# A nanobody against EthD, one step at a time

We start with a nanobody modelled against EthD, the ethyl tert-butyl ether degradation protein from Sphingobium. Its CDR2 loop rests on a target helix, while CDR3 reaches past that helix into a pocket lined by strands and further helices.

Here is the target: MKEYVYVVHTRPLPGREDDFNKWYSDEHLADVVALPGFVAAQRYRIADPADPKSPERIYLSTYTMRTDDPQAALDHMHKLVASGEMHVTDAVEVSDAVAHLYEVITPVVTAD

And here is our starting binder: QVQLQESGGGLVQAGGSLRLSCAASGRISDDYLYGWFRQAPGTEREFVAAIFAYNGNAYYADSVKGRFTISIDKAKNTVYLQMNSLKPEDTAVYYCAAVRRVSGVGGPLYWGQGTQVTVSS

The two are predicted to dock like this:
């Protein structure tokens, strides 16, 4: 099997940041990593913004995937969203969401 | 940003067929799944079928599997639902929907206004 990381940038709708973060952190990461082909997930927020006058915060989610067919794993997830079997908040700015799939090309490199 | 308009609903006898159409604004986009949902009076809206625009793979609720077929005609920017062997329990308002293919955060769905299907016994 090959390893991938699926990288997702999202932001909440105006006034919905608490709902967005609660759903994402308390529910969504666990729901996704329970699916075949997903092995881990983590969420991030900009720790030290380069421009403090930026109008809205963009959040990052990463999903580690181990699978022979990463597109099929993603399609299965999107099917569950479309069918209503996976709960999705209405607090996400869907129009601005961006996602990219990356293949892992090195082992993990750690400090000694 | 996506506008959807359904047509083709009507009254049909049990065992009959209907074909629903959903016209998508602009063009059919590979970034979306397109689907059909239905809602009978006093019930929640339920999933019927969905299709991935980029590869044409289709998925169905168990209750319609083998009887309904979803398809896309990209040249006409239209999603179809062919409904065969209709039963009275298929009576509902049918809605077309579009879901963005982004990591499970694809809600909210864009919805059409619905078309009534009535199946008489």
């Amino acid at each position: 099997m090959k390893e991938y990381v699926y990288v997702v940038h999202t932001r909440p709708l105006p006034g919905r940041e608490d709902d967005f973060n609660k759903w994402y952190s308390d529910e969504h990461l666990a729901d996704v990593v329970a699916l075949p082909g997903f092995v881990a997930a983590q969420r991030y927020r900009i720790a030290d913004p380069a421009d403090p006058k930026s109008p809205e915060r963009i959040y990052l989610s990463t999903y580690t995937m181990r699978t022979d067919d990463p597109q099929a794993a993603l399609d299965h997830m999107h099917k569950l969203v479309a069918s209503g079997e996976m709960h999705v908040t209405d607090a996400v700015e869907v129009s601005d969401a961006v996602a990219h799939l990356y293949e892992v090309i090195t082992p993990v490199v750690t400090a000694d | 940003q996506v506008q959807l308009q359904e047509s083709g609903g009507g009254l049909v006898q049990a065992g009959g067929s209907l074909r629903l159409s959903c016209a998508a604004s602009g063009r059919i986009s590979d970034d979306y799944l397109y689907g059909w949902f239905r809602q009978a009076p006093g019930t929640e809206r339920e999933f019927v079928a969905a299709i991935f625009a980029y590869n044409g793979n289709a998925y169905y609720a168990d209750s319609v599997k083998g009887r309904f077929t979803i398809s896309i005609d990209k040249a006409k920017n239209t999603v179809y639902l062919q409904m065969n062997s209709l039963k009275p329990e298929d009576t509902a308002v049918y809605y077309c929907a579009a879901v963005r293919r982004v990591s499970g955060v694809g809600g909210p769905l864009y919805w059409g206004q619905g078309t009534q299907v009535t199946v008489s016994s």

Numbering runs sequentially along each chain, not by an antibody scheme. On the helix, binder Tyr54 meets target Gln71 and Asp75, Phe52 meets Asp75 and His78, and Tyr59 meets Lys79. In the pocket, binder Ser103 lies against target Tyr6 and Val8, and Val105 against Thr10, Tyr24 and Val92.

Nothing here is measured: the structures are computed, and each effect comes from comparing predicted interfaces. Every step edits the best design so far, which we call the incumbent.

## The helix face and the CDR3 loop beside it

Our first step puts glycine in place of Leu33 and arginine in place of Gly107, and it is predicted to be very harmful. Leu33 rests against target His78, while Gly107 only grazes target Val88. With the edits, the binder has no reliable placement, so we cannot read new contacts. Lost packing or a crowded loop could be responsible.

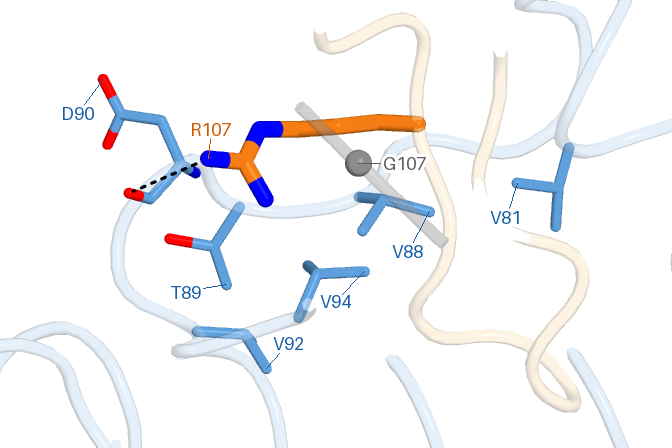
Arginine in place of binder Gly107 near target Val88, Asp90 and Val92, with the old residue gray, the new one orange and the target blue. Dashes in these pictures mark polar contacts in a single prediction; only those that persist from model to model count as bonds in the text.

Next come glutamine in place of Tyr54 and threonine in place of Val102, a pair also predicted to be very harmful. In the incumbent, Tyr54 hydrogen-bonds to target Asp75, and Val102 touches target Ala97 while its backbone bonds to His78. The variant's position is uncertain. Glutamine can hydrogen-bond, but may be a poor substitute for a broad ring.

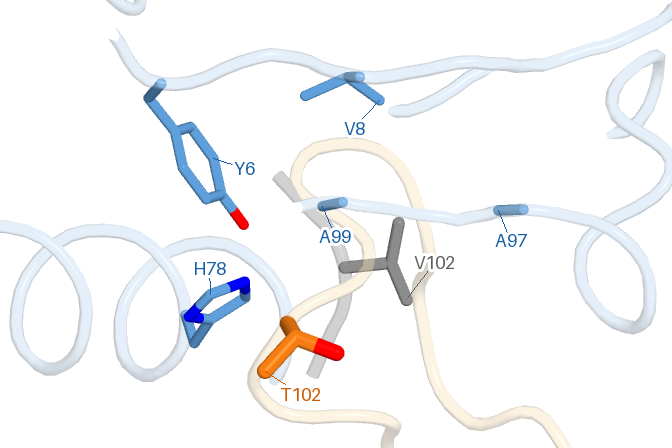
Threonine in place of binder Val102, near target His78, Ala97 and Ala99.

Serine in place of Leu33, with leucine in place of Val105, is predicted to be harmful. The small serine gives up the contact with target His78. Leu105 keeps target Thr10 but trades Tyr24 and Val92 for Val8. Either loss of packing could account for the result.

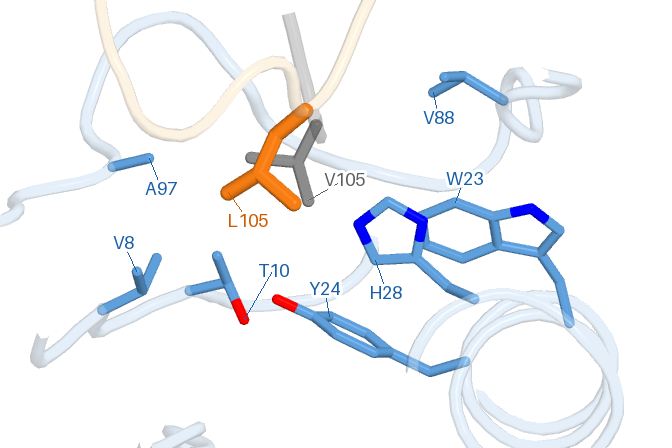
Leucine in place of binder Val105, among target Val8, Thr10 and Tyr24.

Now take serine in place of Asn55 and leucine in place of Arg101. This step is predicted to be strongly harmful. Both original residues merely brush the target helix around Asp75, yet the variant finds no dependable position. Such light contacts do not explain so large an effect.

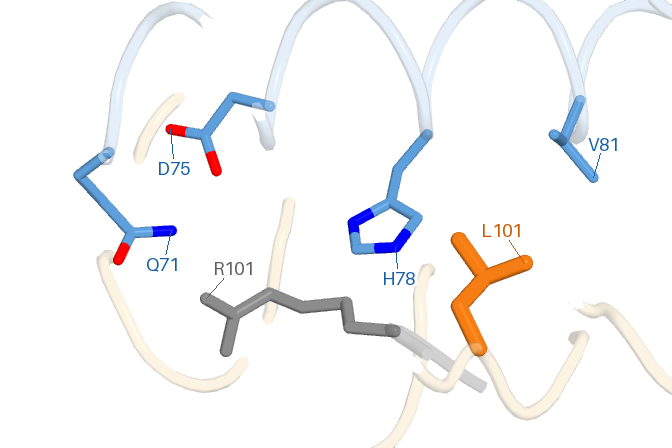
Leucine in place of binder Arg101, beside target Gln71, Asp75 and His78.

With serine in place of Tyr54 and tyrosine in place of Pro108, the change is predicted to be very harmful. Pro108 has no consistent target contact to lose, though proline may restrain the loop. Serine is probably too short to cover target Gln71 and Asp75 as Tyr54 does, but the new complex is too uncertain to check.

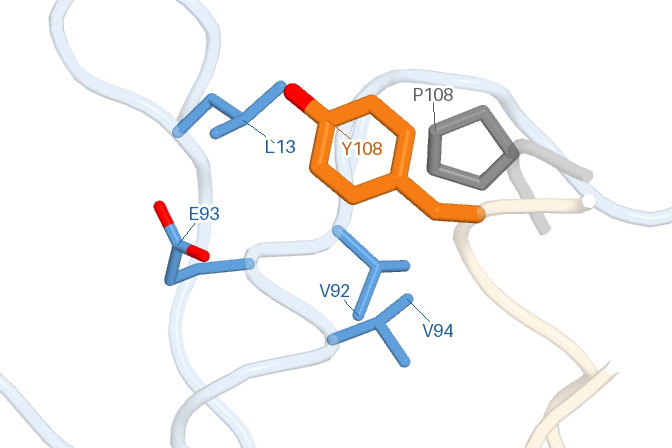
Tyrosine in place of binder Pro108, near target Val92, Glu93 and Val94.

Phenylalanine in place of Arg100 and tyrosine in place of Ser103 are together predicted to be harmful. Phe100 stays against target Val94 and gains a backbone bond to His78, but arginine's hydrogen bonds to the backbone of target Val94 and Ala97 disappear. Tyr103 keeps target Tyr6, leaves Val8, lies against Leu74, Met77 and His78, and bonds to Gln71 and Asp75. These many new contacts do not yield a better prediction, perhaps because the lost ones matter more.

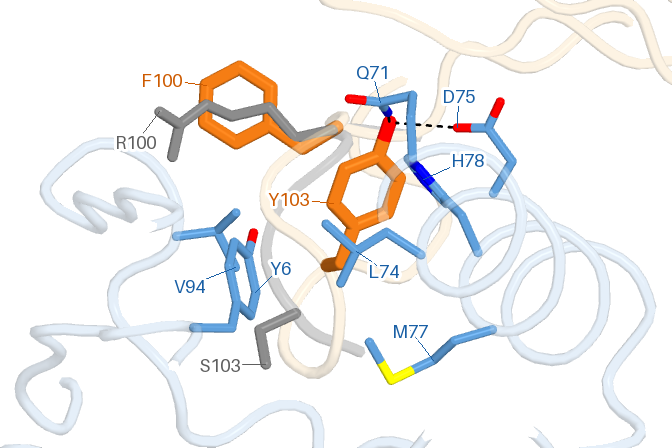
Tyrosine in place of binder Ser103 and phenylalanine in place of Arg100, with target Tyr6, Asp75, His78 and Val94.

## The pocket and its helical rim

We move to arginine in place of Ser103 and tyrosine in place of Gly106, predicted to be severely harmful. Ser103 bonds through its backbone to target Tyr6 and His78, and Gly106 skims target Val88 and Val94. No convincing arrangement emerges for the variant. Adding this much bulk at once may prevent the loop from seating.

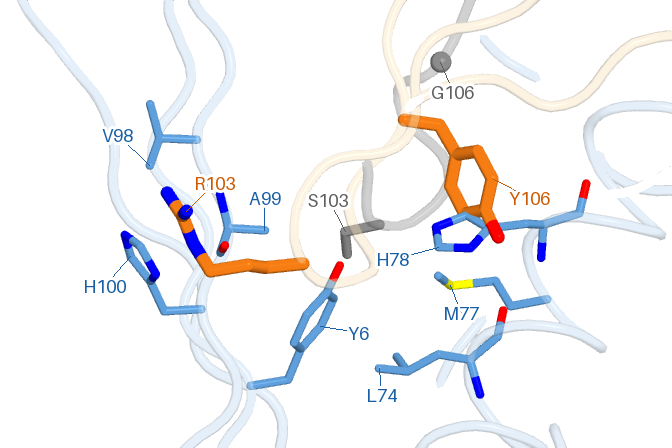
Arginine in place of binder Ser103 and tyrosine in place of Gly106, laid onto the incumbent's pose near target Tyr6, Met77 and His78.

Asparagine in place of Tyr59, paired with valine in place of Gly104, is predicted to be very harmful. Tyr59 lies along target Lys79, while Gly104 lightly touches pocket residues including target Trp23, His28 and Met77. The edited binder cannot be placed with confidence. It may miss the ring, or branched valine may resist a turn that glycine allows.

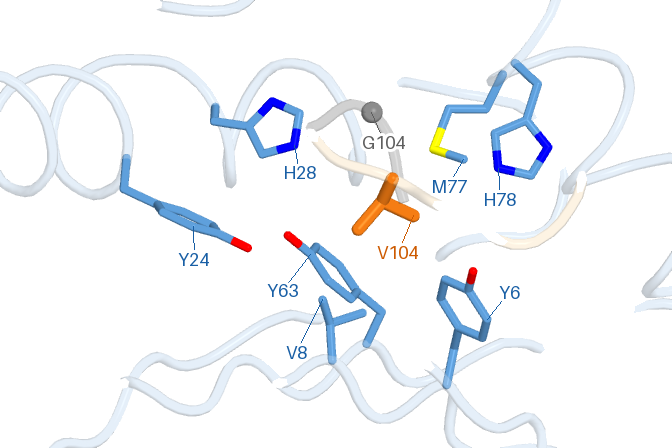
Valine in place of binder Gly104, among target Tyr24, His28, Tyr63 and Met77.

The next step, asparagine in place of Tyr54 and tyrosine in place of Arg101, is likewise predicted to be very harmful. Both positions face target Gln71 and Asp75 in the incumbent, and the variant's contacts are unresolved. Glutamine, serine and asparagine at position 54 have now all accompanied large losses. That suggests the ring matters, though a second edit is always present.

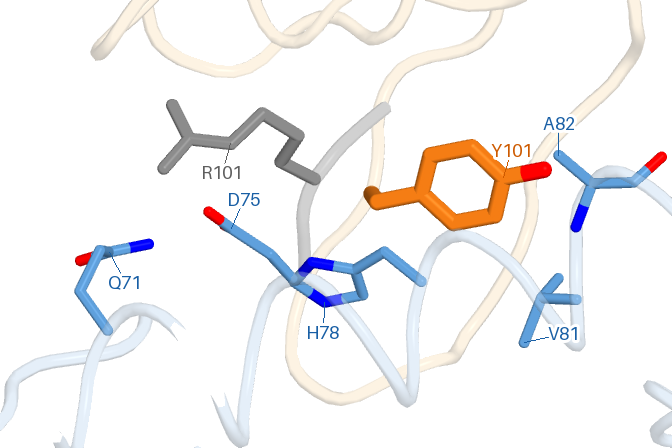
Tyrosine in place of binder Arg101, beside target Gln71, Asp75 and His78.

What about arginine in place of Tyr59 and asparagine in place of Gly104? This is predicted to be strongly harmful, and it leaves no trustworthy geometry. Arginine would put a positive charge where tyrosine lies against positive target Lys79. That could hurt regardless of how asparagine fits the space around the loosely contacting glycine.

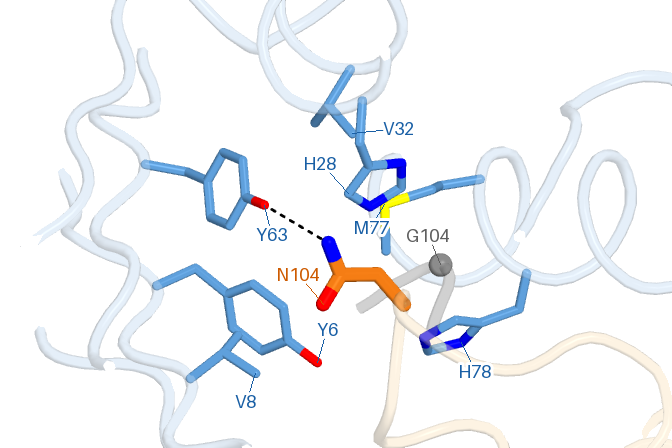
Asparagine in place of binder Gly104, near target His28, Tyr63 and Met77.

Then we have tyrosine in place of Phe52 and glutamine in place of Pro108, predicted to be very harmful. Phe52 sits against target Asp75 and His78, whereas Pro108 has no stable partner. An added hydroxyl might crowd the helix, or removing proline might loosen CDR3. With the variant's placement in doubt, we cannot choose.

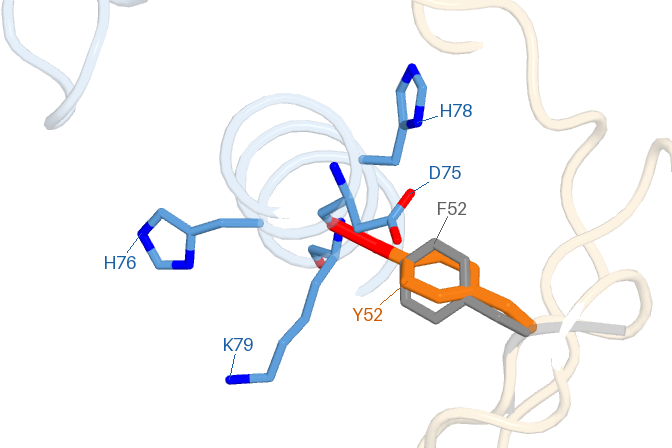
Tyrosine in place of binder Phe52, beside target Asp75, His78 and Lys79.

## CDR3 between the helix and the strands

Leucine in place of Arg101, together with threonine in place of Val102, is predicted to be helpful, and both edits enter the incumbent. Where arginine only brushes the helix, Leu101 rests on target His78 and takes over the backbone hydrogen bond to it from position 102. Thr102 now bonds backbone to backbone with target Ala99, on a strand. Binder Ser103 moves from target Tyr6 and Val8 to Ala97, and binder Leu109 picks up target Ser95.

The loop appears to have shifted, and threonine's preference for extended backbones may suit its new position. Notice that each edit has already appeared in a very harmful pair. Either those other partners did the damage, or these two need each other.

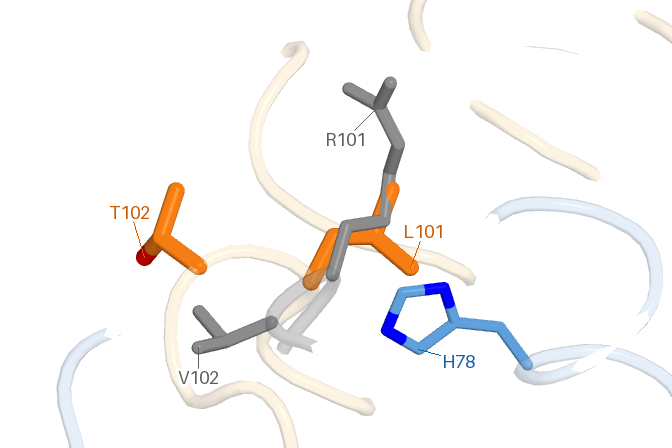
Threonine in place of binder Val102 and leucine in place of Arg101 at target His78, with the old binder laid onto the new pose.

On this new incumbent, tyrosine in place of Arg100 and tryptophan in place of Gly106 are predicted to be very harmful. Unlike glycine, Trp106 spreads widely, across target Thr10, Val88, Val92, Val94 and Ala97. But Tyr100 hardly reaches target Val94, and arginine's bonds to the backbone of Val94, Ser95 and Ala97 vanish, as does binder Leu109's contact. The added hydrophobic surface may come at the cost of how the loop sits.

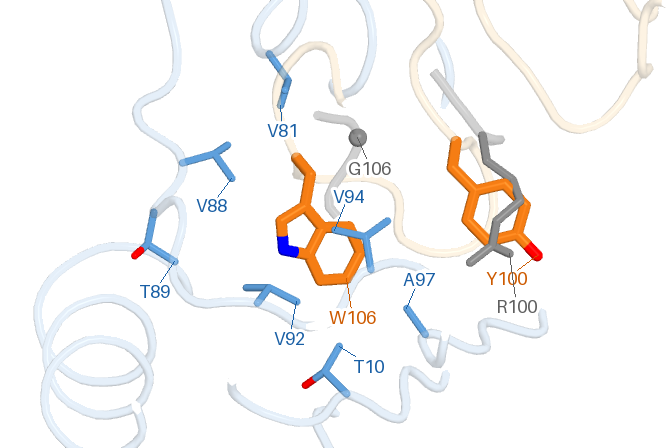
Tryptophan in place of binder Gly106 and tyrosine in place of Arg100, with target Thr10, Val88, Val92 and Val94.

Now consider aspartate in place of Gly104 and aspartate in place of Gly106. The step is predicted to be helpful, and both are carried forward. Where the glycines make only glancing contact, Asp104 nestles against target Val8 and Met77 and hydrogen-bonds to Tyr24, His28 and Tyr63, while Asp106 touches and bonds to target His78. Binder Ser103 regains its backbone bond to target Tyr6, and binder Val105 gains target Trp23 and Val88.

Burying a carboxylate is usually costly, but tyrosine hydroxyls and histidine can donate the hydrogen bonds it needs, which plausibly explains the gain. The design improves even though Arg100 loses its bonds to the target backbone, so those are not indispensable.

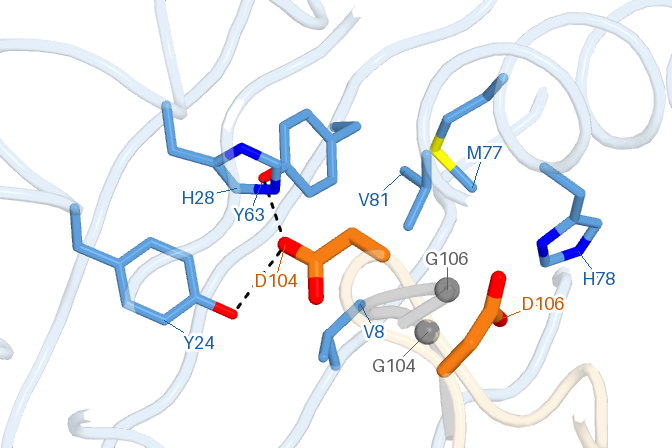
Aspartates in place of binder Gly104 and Gly106, with target Tyr24, His28, Tyr63 and His78.

## The pocket interior and target His78

Leucine in place of Val99, with glycine in place of Asp104, is predicted to be very harmful. Leu99 reaches target Ala82, where the incumbent's valine has no lasting contact. Gly104 offers a backbone bond to target His78, but the network with Tyr24, His28 and Tyr63 is gone, and binder Val105 leaves target Val88 and Val92. Losing aspartate is the likelier cause, although it is not isolated.

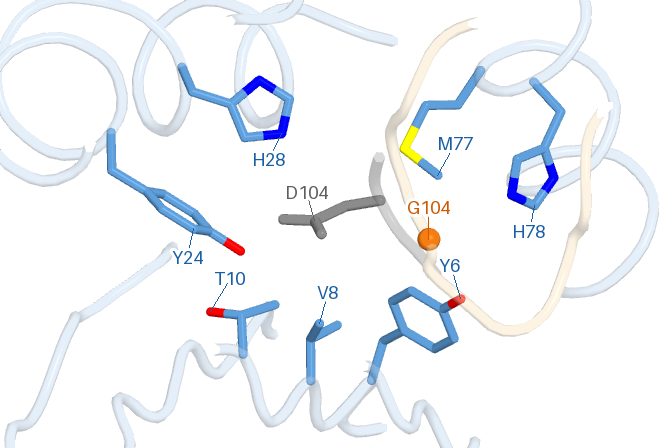
Glycine in place of binder Asp104, among target Tyr24, His28, Met77 and His78.

Next we put tryptophan in place of Asp106 and leucine in place of Pro108, which is predicted to be strongly harmful. Leu108 meets target Val94 just as proline now does. Trp106 lies on target Val81 and Ala82, giving up the bond to His78, and binder Ser103 switches its backbone bond from target Tyr6 to His78. Aspartate may therefore help hold the loop in position.

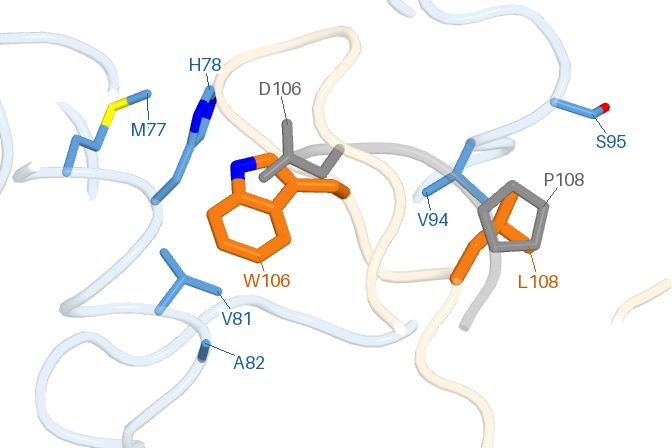
Tryptophan in place of binder Asp106 and leucine in place of Pro108, with target His78, Val81, Ala82 and Val94.

Glutamate in place of Leu101 and leucine in place of Asp106 are predicted to be harmful. Both new side chains still touch target His78, but Glu101 brings its negative charge close to target Asp75. Leu106 adds target Val81 and Ala82 while losing the hydrogen bond, and binder Ser103 again leaves target Tyr6 for His78. Repulsion and the missing bond may both contribute.

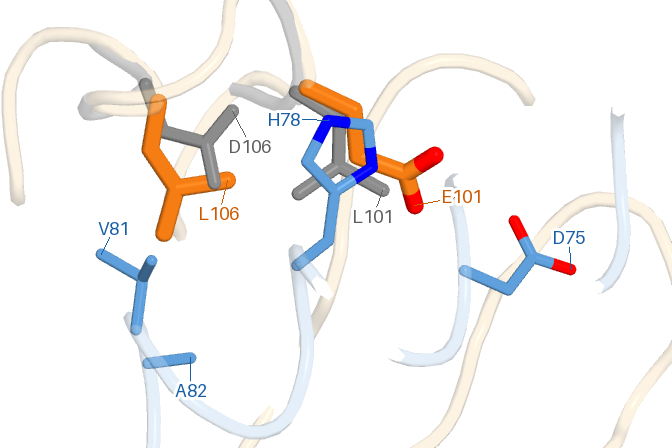
Leucine in place of binder Asp106 and glutamate in place of Leu101, along target Asp75, His78, Val81 and Ala82.

A step with arginine in place of Phe52 and arginine in place of Asp104 is predicted to be very harmful. It removes both the ring against target Asp75, His78 and Lys79 and the pocket's carboxylate, and no credible complex results. Long, positive arginine seems ill suited to a site that accommodates a short hydrogen-bond acceptor.

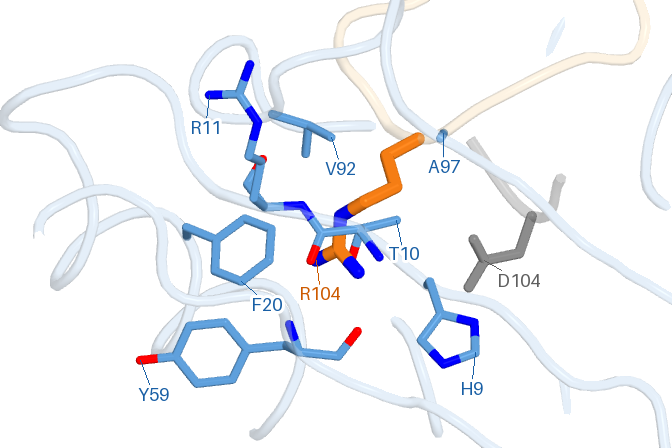
Arginine in place of binder Asp104, laid onto the incumbent's pose near target Thr10, Phe20 and Val92.

Leucine in place of Ser103, with asparagine in place of Asp106, is predicted to be very harmful. Leu103 lies against target Ala97 and Val98, its backbone bonding to His78 instead of Tyr6. Asn106 touches target His78 and Val81 but lacks aspartate's hydrogen bond, despite its similar shape. Charge may matter at 106, or the larger residue at 103 may displace the loop.

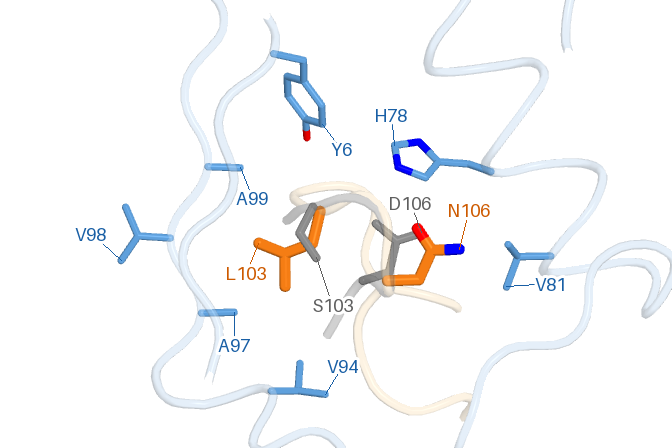
Leucine in place of binder Ser103 and asparagine in place of Asp106, with target Tyr6, His78, Ala97 and Val98.

## The whole interface

The best design overall carries leucine in place of Arg101, threonine in place of Val102, and aspartates in place of Gly104 and Gly106. Its interface is confidently modelled and predicted to be far better than the starting one.

Here is its sequence: QVQLQESGGGLVQAGGSLRLSCAASGRISDDYLYGWFRQAPGTEREFVAAIFAYNGNAYYADSVKGRFTISIDKAKNTVYLQMNSLKPEDTAVYYCAAVRLTSDVDGPLYWGQGTQVTVSS

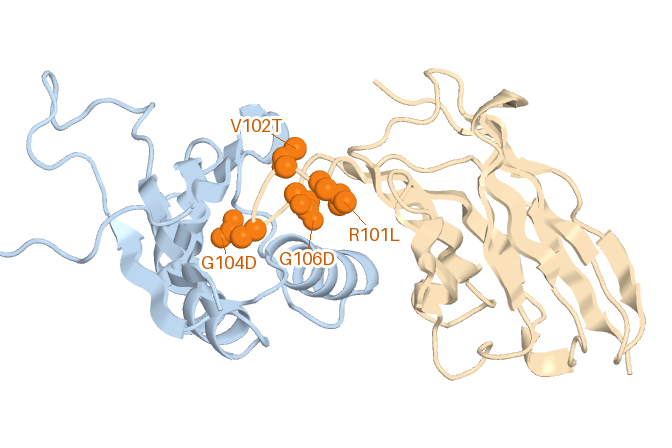
The whole final complex, with the target pale blue, the binder pale orange and the side chains that differ from the start as orange spheres.

So what does EthD want from a binder? The predictions favor a CDR3 that places short acidic side chains beside hydrogen-bond donors: Asp104 among target Tyr24, His28 and Tyr63, and Asp106 at target His78. Around them, they favor nonpolar Leu101 on target His78, Thr102 paired with the backbone of target Ala99, small Ser103 at target Tyr6, and compact Val105 against target Trp23, Val88 and Val92. Along the helix, they favor keeping the binder's aromatic Phe52, Tyr54 and Tyr59.

Because the edits come in pairs, each individual preference remains an inference. With that caution, the predictions argue against bulky residues at binder positions 103 and 106, arginine at 104, a negative charge beside target Asp75, and giving up well-matched hydrogen bonds simply to cover more surface.